# Changes to a minibinder against arsenite methyltransferase

The target was arsenite methyltransferase from the Parcubacteria group.

Target sequence: MFTDPQKNIEALGLAPGMHVADLGAGSGFYVLEAAKRVGDSGRVYAVDVQKDLLQKIKNRAGLEHLFNIEVIWGNVEKIGGTKLKEGSMDLVIASNILFQVEAKNDFIGEAKRILKPKGRVFLIDWSDSFGGMGPAKEAVVLPKDARRLFEAGGFVFEREIKAGDHHYGLVFKKI

Starting binder sequence: NPTEELKRYLKEYMKKYKDLFKYYSDDDDDDDDDVYNILGISPDVDLTDDLIDDLVDDASDEQLKRLFNFFFR

This is the structural model for those sequences.
């Protein structure tokens, strides 16, 4: 089975009322699923550099009657670039983004900055290049390298999640 | 075969999310990243599961790449 945002979000066990940031929200499939799980008492923040993608997320949220989503035009590769308040998020979702960012340490530092104490990162990324349809082979960030980066950035590896074909899922907890 | 694997995944995603495609295809300009424009079909077409299978099976490599980017960008 290919990666499925609905199944991956279900595996996280989100609670009503959680505040969740999706860093590099893209097409917004994780944003929409997270918004359903955290409910009206929670909130999901979709952060991306591409304004057109954020507008599409907003339109789709309206179609699905999800009113707990905020879109933020921000740079996830820069400390403070999400425009989110320090220590405000229960969970950061990083889906298919780690392989793309050049400033990986700043990306991880920004995720850490916005997380509450004991907050978590859910990292989903490519385990291979999928015949060139996914990342270039040299851009793939293997699970062991992702662990090294996040652990150096002040996180503890918690568990692995089966994220579907050509993907891996890792959960990290802020120290 | 990456192409046949990709076709299976695209069919699965299109069937799961087809009810939202009409709203993504609001065409007040030359937006070529919506599903209807990528596949060269009218937004008035009813995207049944059988039609999705046919459209994906017959799609060119370029159309498959654009559909992939639409879903996974």
């Amino acid at each position: 089975m290919f990666t499925d945002p609905q199944k991956n979000i279900e595996a996280l066990g989100l609670a009503p009322g959680m505040h969740v940031a999706d860093l590099g929200a893209g097409s917004g499939f994780y944003v929409l699923e997270a918004a359903k799980r955290v409910g009206d008492s929670g909130r999901v923040y979709a952060v991306d550099v591409q304004k057109d993608l954020l507008q599409k997320i907003k339109n789709r949220a309206g179609l699905e009657h999800l009113f707990n989503i905020e879109v933020i035009w921000g740079n996830v590769e820069k400390i403070g670039g999400t425009k989110l308040k320090e220590g405000s998020m229960d969970l950061v979702i990083a889906s298919n983004i780690l392989f793309q960012v050049e400033a990986k340490n700043d990306f991880i530092g920004e995720a850490k900055r916005i997380l509450k104490p004991k907050g978590r990162v859910f990292l989903i990324d490519w385990s291979d290049s999928f015949g060139g349809m996914g990342p270039a082979k040299e851009a793939v960030v293997l699970p062991k390298d992702a662990r090294r980066l996040f652990e150096a950035g002040g996180f503890v590896f918690e568990r692995e999640i089966k994220a579907g074909d050509h993907h891996y899922g890792l959960v990290f907890k802020k120290i | 075969n990456p192409t046949e694997e990709l076709k299976r995944y695209l069919k699965e995603y299109m069937k799961k999310y087809k009810d939202l495609f009409k709203y993504y295809s609001d065409d007040d300009d030359d937006d070529d990243d919506d599903v209807y424009n990528i596949l060269g079909i009218s937004p008035d077409v009813d995207l049944t599961d059988d039609l999705i299978d046919d459209l994906v099976d017959d799609a060119s490599d370029e159309q498959l790449k654009r559909l992939f980017n639409f879903f996974f960008r």

Structures and outcomes alike were predicted by computer, with nothing measured in a laboratory.

## Leu6 to Asp, Tyr13 to Ser and Asp33 to Gln

This mutant was a poorer predicted binder than the starting design. In the binder's first helix, Leu6 had rested against target Phe130 and Met133, while Tyr13 met target Pro5 and hydrogen-bonded to the Thr3 backbone. Loop residue Asp33 had only grazed target Lys56. A carboxylate probably suited the nonpolar patch poorly, but the mutant could not be placed reliably, and no single change could be blamed.

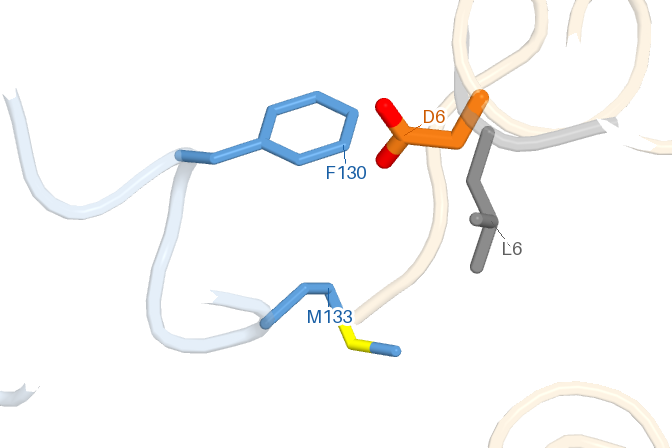
Leu6 to Asp is overlaid on the earlier design's pose, with the old side chain gray, the new one orange, and target Phe130 and Met133 blue. Throughout, dashed lines are the polar contacts of just the one model drawn; the text goes by what most predictions agree on, which may be fewer bonds.

## Phe68 to Leu

Changing Phe68 to Leu brought a predicted gain and was carried forward. This fourth-helix position kept its contacts with target Trp126 and Met133 and exchanged Phe130 for Phe2. The backbone of binder Phe72 gained a hydrogen bond to target Asn96, although binder Asp31 lost its salt bridge to target Lys56. The smaller hydrophobic side chain may have let the helix settle more comfortably.

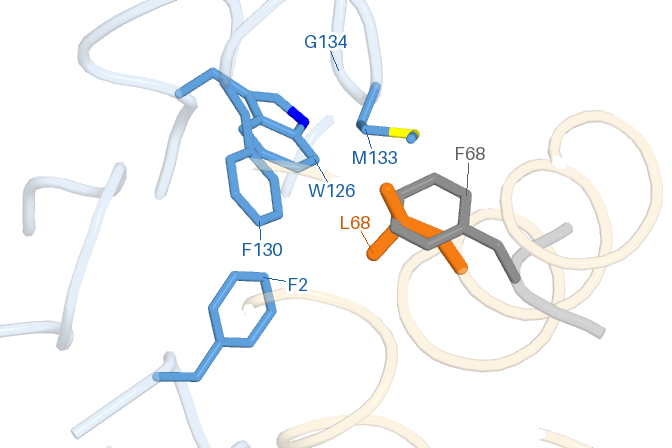
Phe68 to Leu is shown among target Phe2, Trp126, Phe130 and Met133.

## Pro2 to Ile, Leu20 to Gln and Tyr23 to Val

Predicted binding stayed about level with the best design so far, and the changes were dropped. In the first helix, Ile2 kept target Phe130 but lost Gly131, while Gln20 left target Glu64 to touch Phe29 and hydrogen-bond to Arg60. Loop position 23 shifted from target Leu63 to Lys56. The new contacts yielded no net advantage.

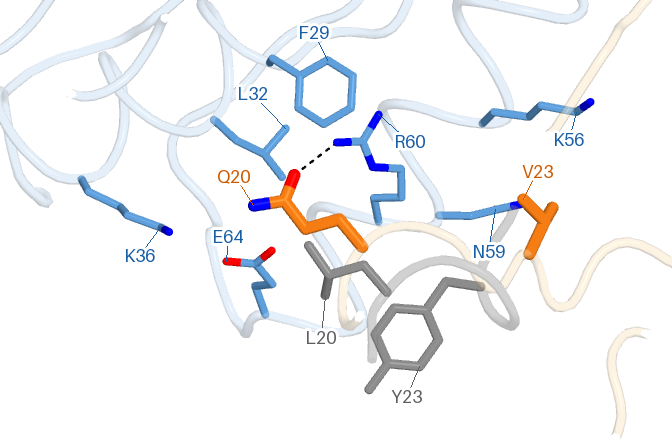
Leu20 to Gln and Tyr23 to Val appear with target Phe29, Lys56, Arg60 and Glu64.

## Pro2 to Leu and Leu20 to Tyr

This pair made little predicted difference and was not kept. Leu2 touched target Phe130 and Gly131, as proline had. Tyr20 lay against target Phe29 and Leu32 and formed hydrogen bonds to Glu33, Lys36 and, through its backbone, Arg60. Such bonds compete with water, which may explain why a richer interface brought no benefit.

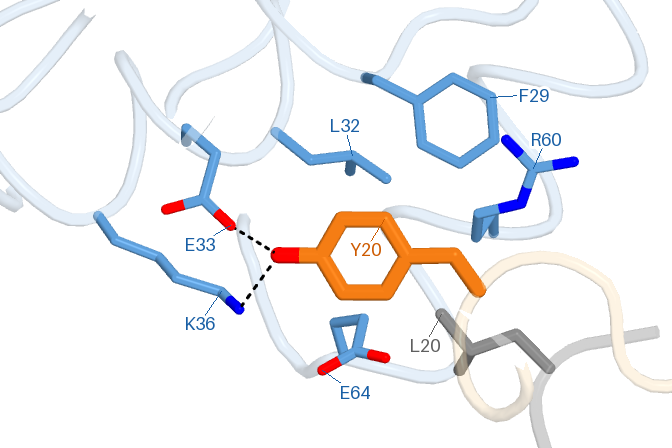
Leu20 to Tyr is drawn with target Phe29, Leu32, Glu33, Lys36 and Arg60.

## Pro2 to Thr, Tyr17 to Trp and Arg73 to His

Together these changes gave a predicted loss and were set aside. Thr2 lost touch with target Gly131, while Trp17, in the first helix, still met target Phe29. At the binder's tail, Arg73 had shared a backbone hydrogen bond with target Ser27, whereas His73 leaned on target Gly26. Losing that bond may have mattered, though its effect was not isolated.

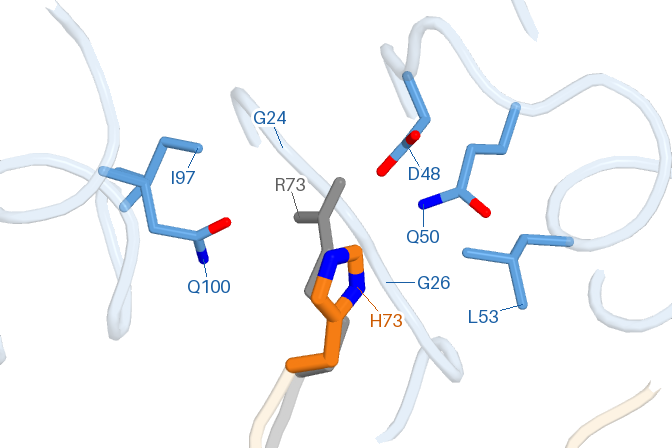
Arg73 to His is shown near target Gly26, Gln50, Leu53 and Gln100.

## Asp32 to Glu and Leu68 to Phe

The mutant was expected to be a weaker binder, so Asp32 and Leu68 stayed. Loop residue Asp32 had touched target Lys56 and sat near the like-charged Asp52, but Glu32 made no lasting contact. With Phe68 restored, the bond from binder Phe72 to target Asn96 disappeared. Given the earlier single change at position 68, the returning ring was the likelier cause.

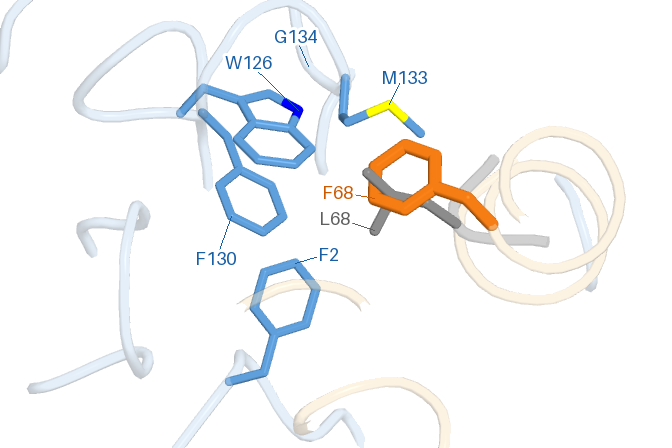
Leu68 to Phe appears among target Phe2, Trp126, Phe130 and Met133.

## Tyr24 to Asp, Lys65 to Phe and Arg73 to Leu

A poorer predicted binder resulted, and it was discarded. Loop position 24 traded packing against target Lys56 and Arg60 for a salt bridge to Arg60. In the fourth helix, Phe65 scarcely reached target Met133, where lysine had rested. Leu73 found target Phe99, Trp126 and Gln100 but gave up the Ser27 bond. The new contacts apparently did not repay those lost.

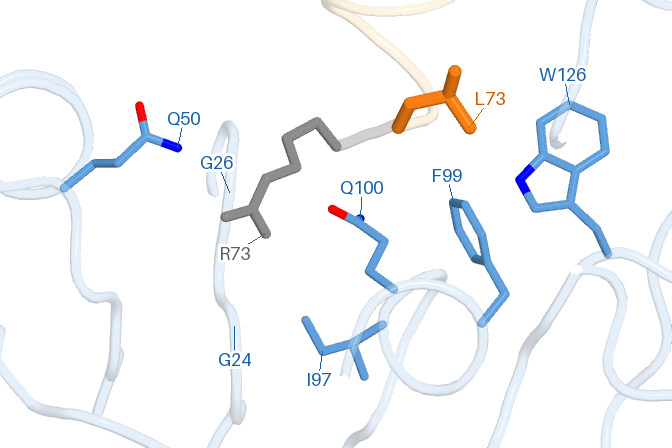
Arg73 to Leu is drawn with target Gly26, Phe99, Gln100 and Trp126.

## Phe21 to Val

Changing Phe21 to Val left predicted binding essentially unchanged, and phenylalanine was retained. Neither side chain at this first-helix position contacted the target consistently, which probably explained the tolerance.

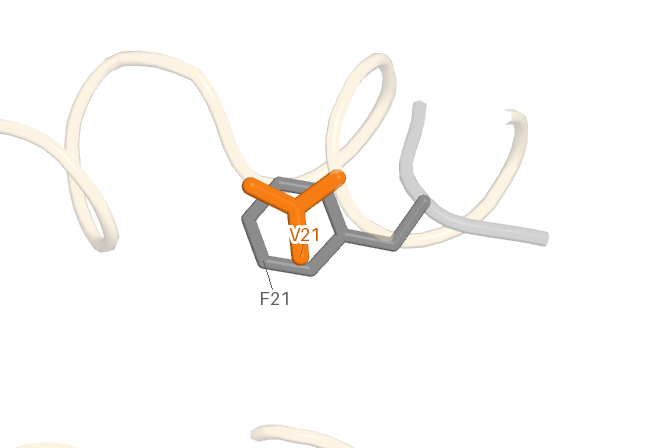
Phe21 to Val is shown with no target residue close enough to draw.

## Glu5 to Ser

A predicted loss followed the change of Glu5 to Ser, so glutamate remained in the first helix. Both side chains touched target Phe130, but serine lost the hydrogen bond to target His166. That bond, allowed by glutamate's longer reach, seemingly outweighed any repulsion from nearby target Asp165.

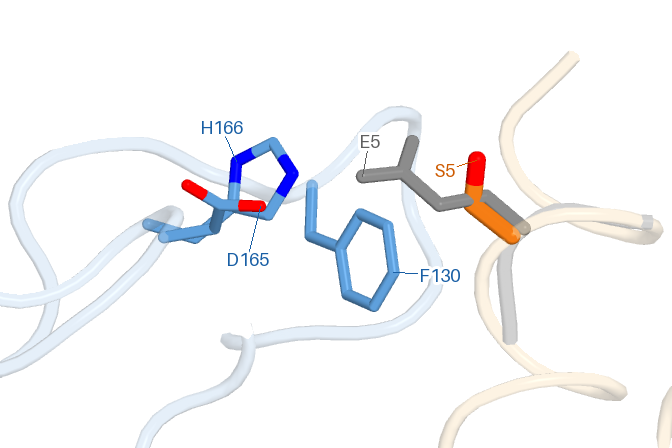
Glu5 to Ser appears beside target Phe130, Asp165 and His166.

## Leu20 to Met, Asp27 to Glu and Phe72 to Met

This mutant was a better predicted binder and became the best design so far. Met20 left target Glu64 for Phe29 and Arg60. Met72 exchanged target Phe2 for Trp126 while keeping its Thr3 contact and backbone bond to Asn96. Loop position 27 had no stable partner before or after.

Elsewhere, binder Tyr17 gained contacts with target Pro5 and Gln6, and binder Phe70 with target Phe29. Flexible methionines may have adapted well to the aromatic surfaces, but the credit belonged to the changes as a group.

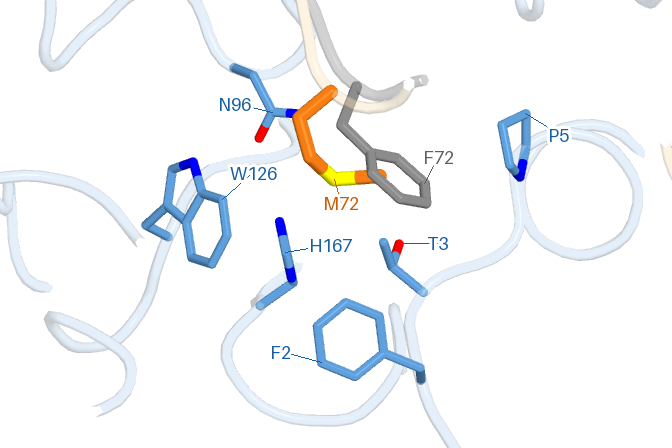
Phe72 to Met is shown with target Phe2, Thr3, Asn96 and Trp126.

## Phe71 to Glu

Changing Phe71 to Glu caused a large predicted loss and was rejected. The fourth-helix ring had lain against target Phe29, which glutamate hardly reached, and binder Arg73 also lost contact with target Gly26. The likely cost was the removal of aromatic packing and the placement of a charge beside a nonpolar surface.

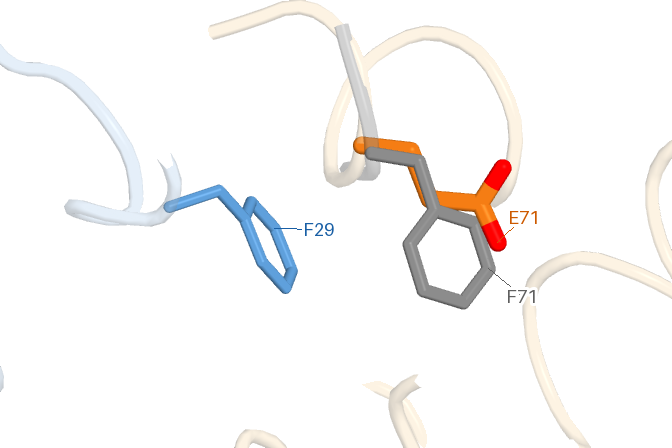
Phe71 to Glu is drawn beside target Phe29.

## Tyr17 to Thr

With Tyr17 changed to Thr, the design was expected to be a weaker binder, and tyrosine stayed. It had spanned target Asp4, Pro5 and Phe29 while hydrogen-bonding to Asp4 and the Gln6 backbone. Threonine held none of these contacts, presumably because it was too short, despite also bearing a hydroxyl.

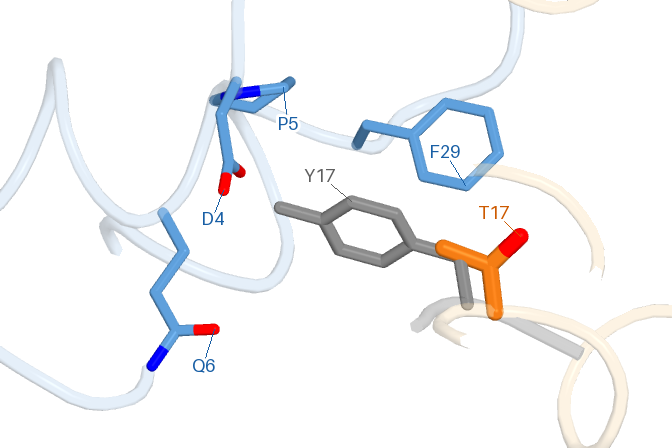
Tyr17 to Thr appears with target Asp4, Pro5, Gln6 and Phe29.

## Lys16 to Met, Tyr24 to Leu and Leu68 to Phe

This combination was a far poorer predicted binder and was abandoned. In the first helix, Met16 could not reproduce lysine's salt bridge to target Asp4 or its hydrogen bond to Gln6. Leu24 only brushed target Lys56, whereas tyrosine had covered both Ser27 and Lys56. Phe68 added target Phe2 to the contacts leucine made in this design, yet that ring had been disfavored before. Any of these changes may have contributed.

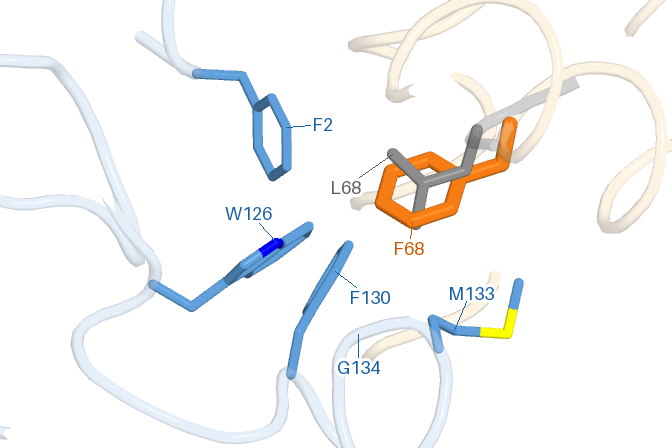
Leu68 to Phe is drawn against target Phe2, Trp126, Phe130 and Met133.

## Lys65 to Arg

The prediction was about the same for Lys65 to Arg, which was not adopted. Lysine had hydrogen-bonded to the backbone of target Gly132 and rested on Met133, while arginine only skimmed both. Those contacts therefore seemed to contribute little.

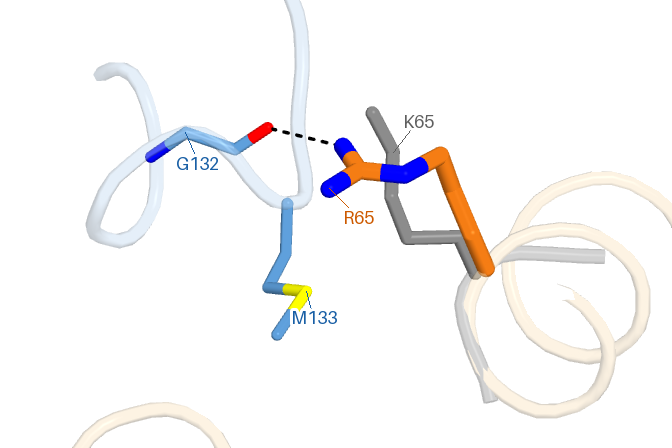
Lys65 to Arg is shown near target Gly132 and Met133.

## Tyr9 to Asn and Tyr23 to Gly

These changes produced a predicted gain, and both were kept. In the first helix, Asn9 preserved the contact with target Phe2, added Met1 and hydrogen-bonded to the Phe2 backbone. Binder Glu5 and Tyr13 also gained contacts with target Phe2 and Met1, respectively, while Gly23 gave up target Leu63. A compact amide may have suited the target's N-terminal backbone, although a more flexible binder loop could also have helped.

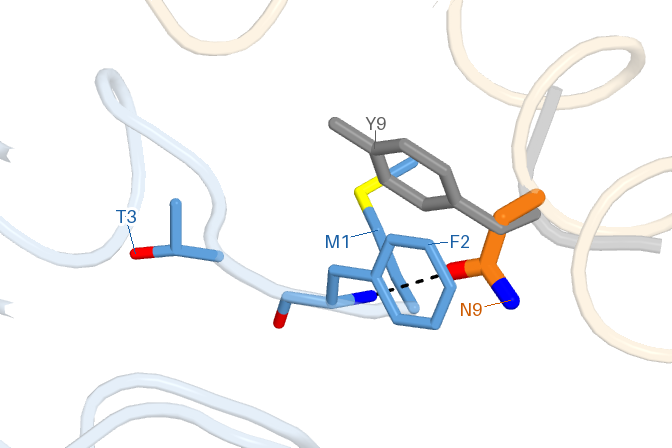
Tyr9 to Asn appears with target Met1, Phe2 and Thr3.

## The resulting design

The best design overall combined Tyr9 to Asn, Leu20 to Met, Tyr23 to Gly, Asp27 to Glu, Phe68 to Leu and Phe72 to Met. It was a far better predicted binder than the starting design, and its interface was modelled with confidence.

Final binder sequence: NPTEELKRNLKEYMKKYKDMFKGYSDEDDDDDDDVYNILGISPDVDLTDDLIDDLVDDASDEQLKRLLNFFMR

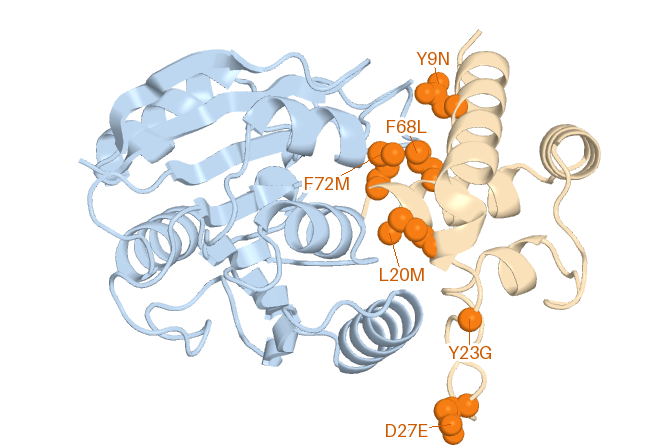
The whole complex shows the target in pale blue and the binder in pale orange, with side chains that differ from the start as orange spheres.

## What the predictions favored

The predictions favored hydrophobic side chains on the binder's fourth helix: leucine rather than phenylalanine at 68, against target Trp126 and Met133, and phenylalanine at 71, against target Phe29. Methionine at 72 also reached target Trp126, though it was tested only alongside other changes. Hydrogen bonds to target Ser27 and Asn96 secured this end of the modelled binder.

On the first helix, they favored side chains able to reach polar partners, with Glu5 meeting target His166 and Tyr17 bridging target Asp4, Gln6 and Phe29. Combined changes gave less direct support to nonpolar Leu6 and Met20, to Asn9 and Tyr13 bonding with the target's N-terminal backbone, and to a positive Lys16 opposite target Asp4.

The changes to avoid were acidic residues facing the nonpolar patches, at binder position 71 and probably 6, short side chains at 5 and 17, and a return to phenylalanine at 68. Extra contacts alone did not reliably make a better predicted binder.